# A helical minibinder on the strands and loops of a DUF5666 protein

Let's begin with a tyrosine. It sits on a strand of our target, a DUF5666 domain-containing protein from Actinomycetes, and offers a partner an aromatic ring, a hydroxyl group and an accessible stretch of backbone. Facing it is a 91-residue minibinder, whose variants we'll compare in turn. Every structure and outcome here comes from prediction, and none has been measured.

Here is the target: MRGTVAALLGCLVLTGCASDWQAEVTYEVTKVYDYKMSAGSDPVKRAQLELSGSAPSGVLAKDSLSPQTVDLADISGSAEVGDKVTCTAKQHSRGATQTNPVQTELSGCRKA

And here is the starting binder: MSLFFNRLSLLQQRFRHYKDVWRLIHEIKEDLKFNVEEPDEHSYERINDLRELVQKLKEEAKKRGAPPEVLKEAVDLINTIISEIIRELEQ

Our tyrosine is the target's Y35. Helix 3 of the binder meets it with E45, R46 and D49, while H42, in a binder loop, rests against it and the target's Y33. From helix 2, D31 and F34 touch the target loop running from K36 to A39. The target has an R46 too, so keep an eye on whose arginine we mean. Each trial alters the best design so far, which we'll call the incumbent, and is judged against it.

## Helix 3 and the strand around target Y35

The first trial is E30N+R46P+L50M, and it ranks far worse than the start. In the incumbent, binder R46 lies against target Y35, makes a backbone hydrogen bond with it, and also bonds to the backbone of target K36. Binder E30 and L50 only graze the target's S38 and M37, respectively. The variant has no reliable placement. Proline is a natural suspect, since it removes the arginine and tends to break helices, but this trial can't separate the changes.

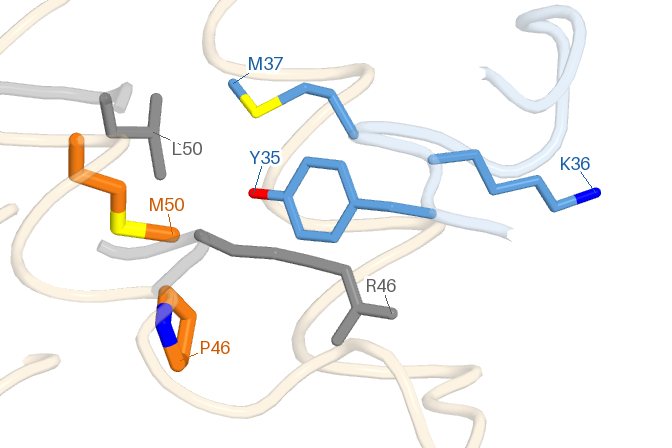
R46P+L50M laid onto the earlier pose, with old side chains in gray, new ones in orange, and target Y35, K36 and M37 in blue. Each close-up shows one of several predicted models, with close polar atoms joined by dashes; the text counts only contacts that most of the models share.

Next comes F34H+E45F+D49W, whose predicted affinity is much lower. Binder E45 and D49 both form salt bridges with target R46, and they hydrogen bond to target Y33 and Y35, respectively. Bulky aromatics can't pair with that charge, which may be why no convincing complex emerges. Histidine also replaces the phenylalanine covering the target loop and could share the blame.

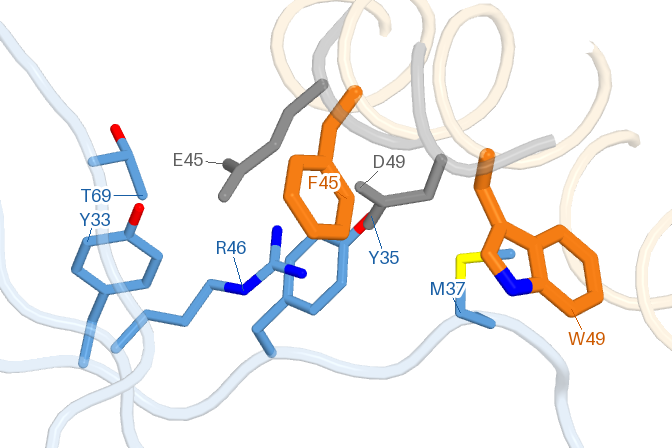
E45F+D49W on the earlier pose, beside target Y33, Y35 and R46.

E45D+R46H+L50V comes out far behind in the prediction. Aspartate keeps the charge at binder position 45 but is a carbon shorter, and histidine lacks arginine's length. Perhaps they fall short of the target's R46 and K36, though without a dependable pose we can't check.

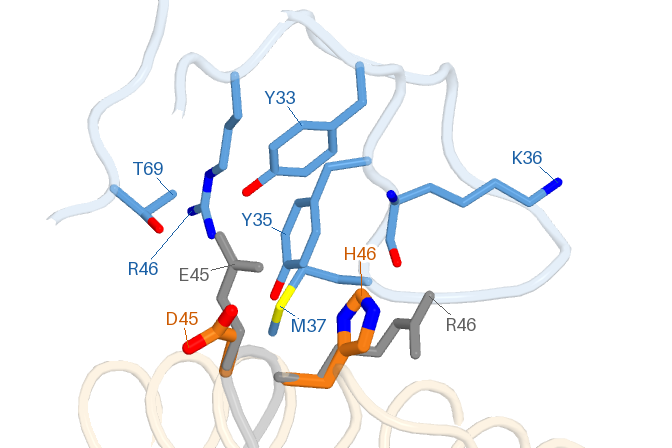
E45D+R46H overlaid on the earlier pose, near target Y33, Y35, K36 and R46.

Now take E45L+R46D, which is predicted to destabilize the complex severely. Leucine can make neither the glutamate's salt bridge nor its hydrogen bond to target Y33. Aspartate puts a short acid where a long basic side chain lay along target Y35. Either loss could leave the binder's position as uncertain as we find it.

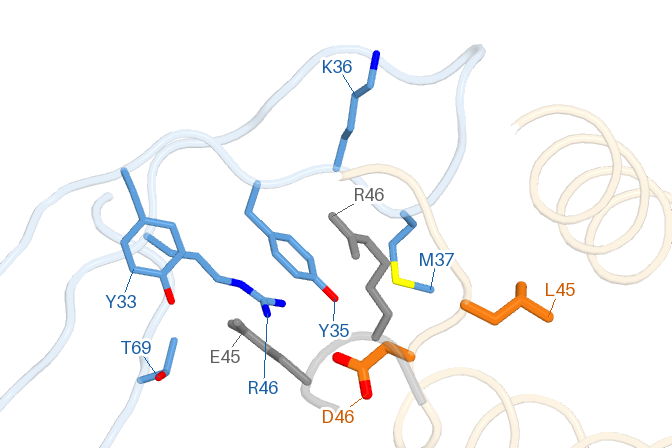
E45L+R46D set on the earlier pose, among target Y33, Y35, K36 and R46.

With D31N+E45N+R46W, the design again ranks far worse. The asparagines remove charges beside the target's M37 and R46, and tryptophan puts a rigid ring where arginine reached the backbone of target K36. No trustworthy arrangement appears, so added aromatic surface seems not to compensate.

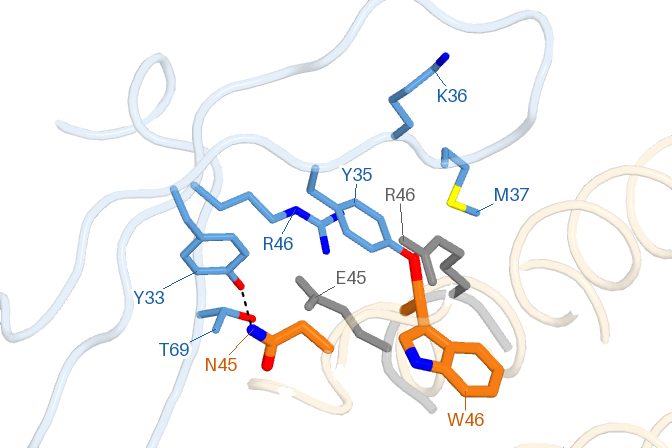
E45N+R46W with target Y33, Y35, K36 and R46.

R46M, on its own, is predicted to be very harmful. Here we can assign the loss of a clear binding mode to one position. Methionine is long and flexible and could plausibly lie against target Y35, but its side chain can't donate a hydrogen bond to the backbone of target K36. I infer that arginine's charged tip matters.

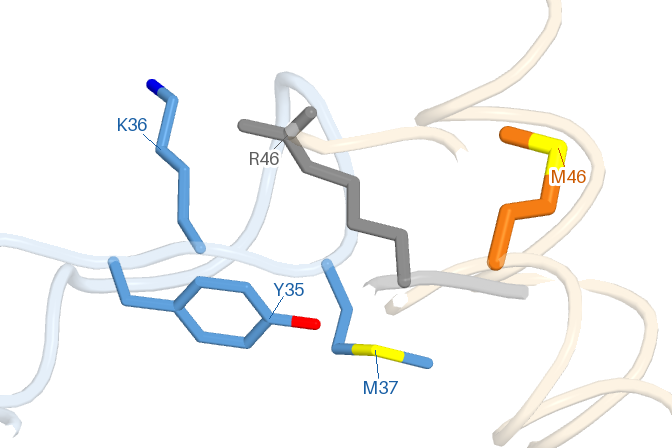
R46M laid onto the earlier pose, next to target Y35, K36 and M37.

What about R46L? Predicted affinity is far lower, and the binder again has no well-defined place. Leucine is comfortable in a helix, so helix breaking is an unlikely general explanation at this position. Like methionine, it offers a greasy surface without the polar group that engages the target's backbone.

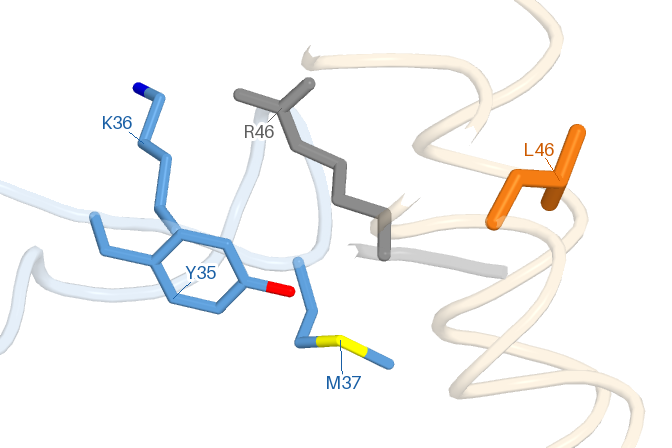
R46L on the earlier pose, facing target Y35, K36 and M37.

F34Y+H42Y+R46D falls well behind the incumbent in the prediction, with a large loss. The tyrosines replace rings resting on the target loop and on target Y33 and Y35, and the model is too uncertain to show what they do. Given the single substitutions we've just seen, losing binder R46 could be explanation enough.

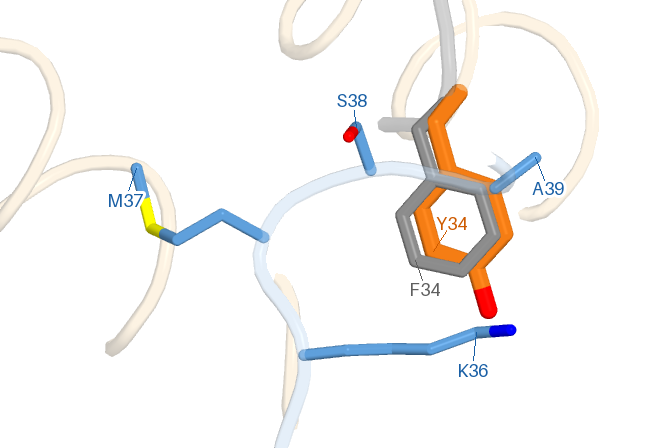
F34Y overlaid on the earlier pose, along target K36, M37, S38 and A39.

D31N+E45V ranks worse, by a clear but less drastic margin. Binder R46 and D49 are intact, yet the docking is still unreliable. Valine gives up the glutamate's links to target Y33 and R46 and suits helices less well. That seems the likelier cause, although the change at binder position 31 may contribute.

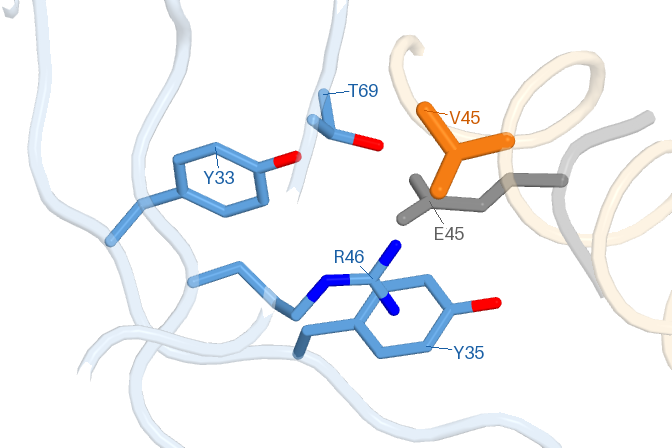
E45V beside target Y33, Y35, R46 and T69.

The single change D49V is predicted to destabilize the complex greatly. The aspartate hydrogen bonds to target Y35, pairs with target R46 and touches target M37. Valine could at best keep the methionine contact, and no credible pose survives. The carboxylate appears to be what this spot needs, and the start remains our incumbent.

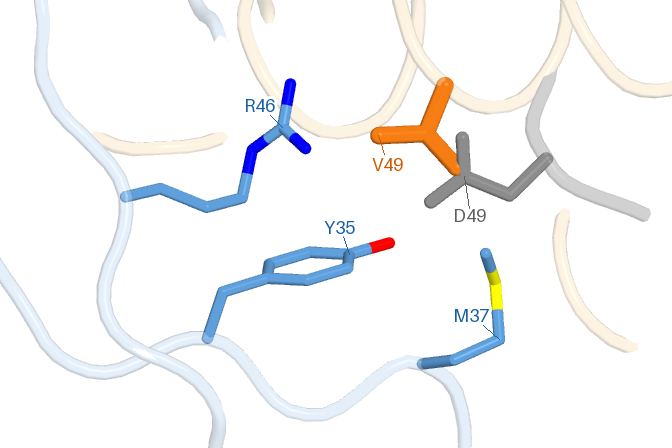
D49V with target Y35, M37 and R46.

## The loop around target M37 and the flank near target Q103

F34Y+K58E comes out ahead in the prediction and becomes the incumbent. Binder Y34 covers the same target residues as the phenylalanine, K36 through A39, and its hydroxyl may suit this partly polar loop. Binder position 58, on helix 3, has no lasting contact before or after, so any effect there might come through overall charge. The contacts don't explain the gain, and neither change can claim it alone.

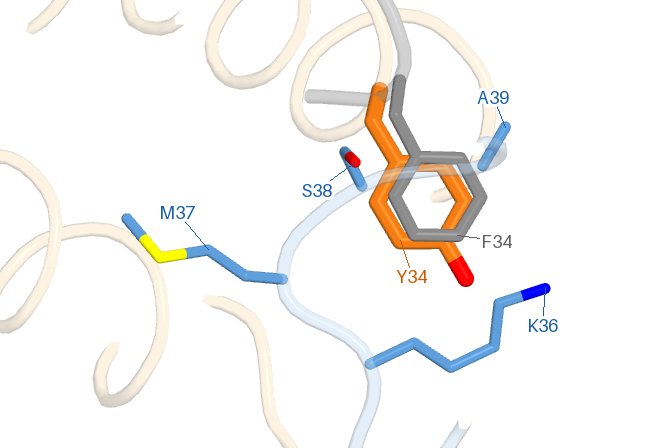
F34Y against target K36, M37, S38 and A39.

On that background we have E52K, and predicted affinity is lower. The glutamate, on helix 3, has no regular partner on the target, while the lysine brushes target Q68, Q103 and T104. Meanwhile binder E45 loses its packing against target R46. Those faint new contacts may not pay for a disturbance near the center of the site.

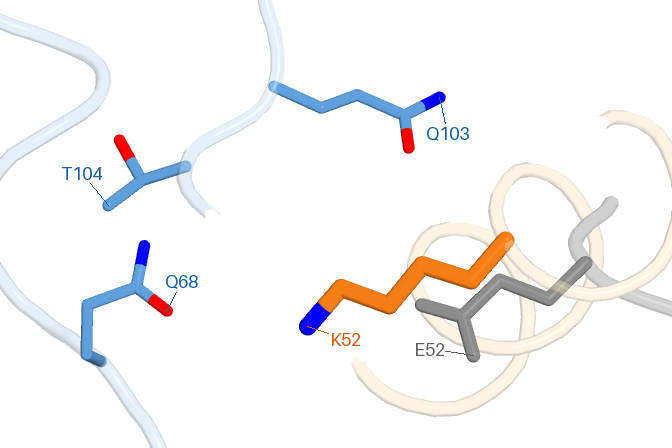
E52K near target Q68, Q103 and T104.

D31A is predicted to be helpful, and we carry it forward. This helix 2 position sits against target M37 both before and after. Methionine offers a carboxylate no good partner, so a small, nonpolar, helix-favoring alanine probably makes the same contact at less cost.

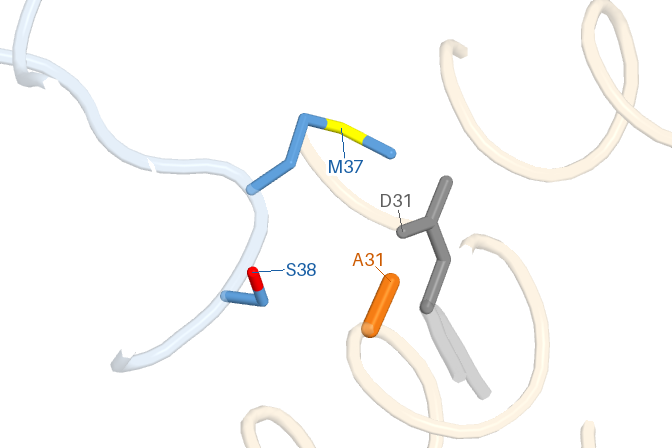
D31A next to target M37 and S38.

L50V is predicted to be harmless, ranking about level with the incumbent, which stays. Leucine and valine alike only skim target M37 from helix 3. Elsewhere, binder R51 comes to rest on target Q103 and binder Q55 hydrogen bonds to it, but these additions bring no evident advantage.

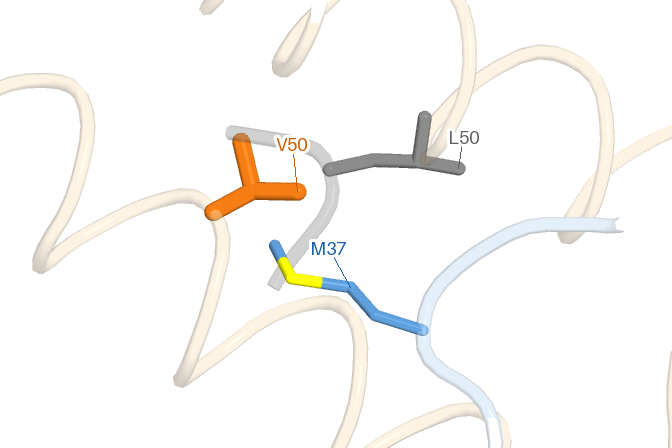
L50V beside target M37.

With A31T+D49V, the design ranks far worse and loses any dependable placement. Threonine puts a branched, polar side chain where alanine met target M37. Valine again removes the acid serving target Y35 and R46. D49V alone has a similarly large effect, so it is probably the main cause here as well.

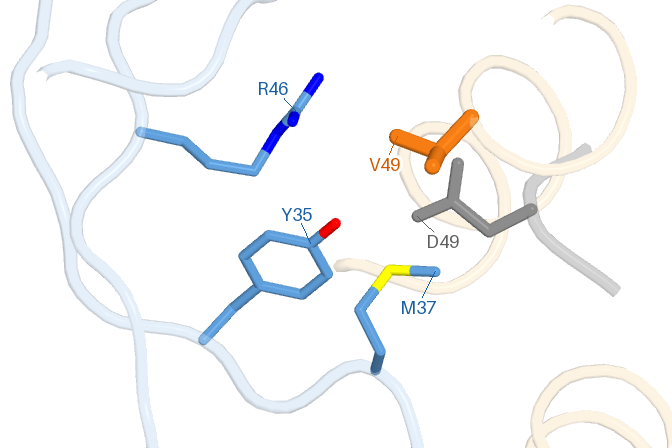
D49V among target Y35, M37 and R46.

L50V+E52K+Q55Y is predicted to stabilize the complex, and it takes over as incumbent. Binder Q55 has no steady contact in the previous incumbent, whereas Y55 lies against target H92 and R94 and hydrogen bonds to the latter. An aromatic ring with a hydroxyl is good company for those flat, polar side chains. Binder V50 still skims target M37, K52 lightly touches target Q68, Q103 and T104, and the pose shifts.

Since L50V alone is neutral in the prediction and E52K alone is harmful on an earlier background, the tyrosine is a tempting explanation. It is never tested by itself, though, and the lysine may behave differently in the shifted pose, so the gain belongs to the combination.

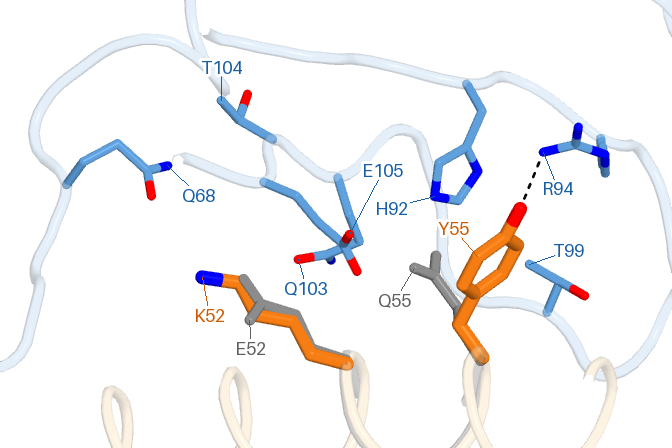
E52K+Q55Y with the old binder laid onto the new pose, near target Q68, H92, R94, Q103 and T104.

## The whole interface

That brings us to the best design of the series, D31A+F34Y+L50V+E52K+Q55Y+K58E. It ranks far better than the start, and its interface is predicted with confidence.

Its sequence is: MSLFFNRLSLLQQRFRHYKDVWRLIHEIKEALKYNVEEPDEHSYERINDVRKLVYKLEEEAKKRGAPPEVLKEAVDLINTIISEIIRELEQ

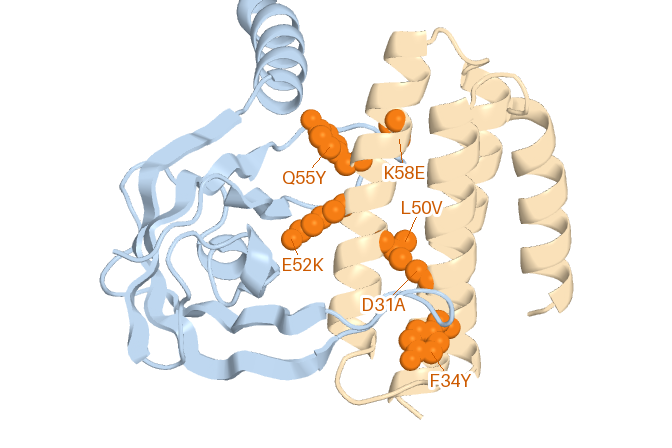
The final complex, with the target in pale blue, the binder in pale orange, and side chains that differ from the start as orange spheres.

So what does this target want? At the center, the predictions favor charged side chains on helix 3. The binder's E45 and D49 pair with target R46, with E45 hydrogen bonding to target Y33 and T69, and D49 to target Y35. Binder R46 lies on target Y35 and M37 and bonds to the backbone of target K36. Single changes support the arginine and the aspartate, while the case for the glutamate rests on combinations.

Around that center, they favor a small nonpolar residue at binder position 31, which joins L53 against target M37. They also favor rings at the edges: binder Y34 along the loop, H42 on the target's tyrosines, and Y55 against target H92 and R94, though no ring's contribution is isolated. Binder R51 adds a contact with target N100, and binder position 50 accepts leucine or valine.

What they disfavor is trading the central charges for hydrophobic, aromatic or shorter side chains, or adding lysine at binder position 52 by itself. The designs with the best predicted binding keep the polar network around target Y35 intact and vary its surroundings.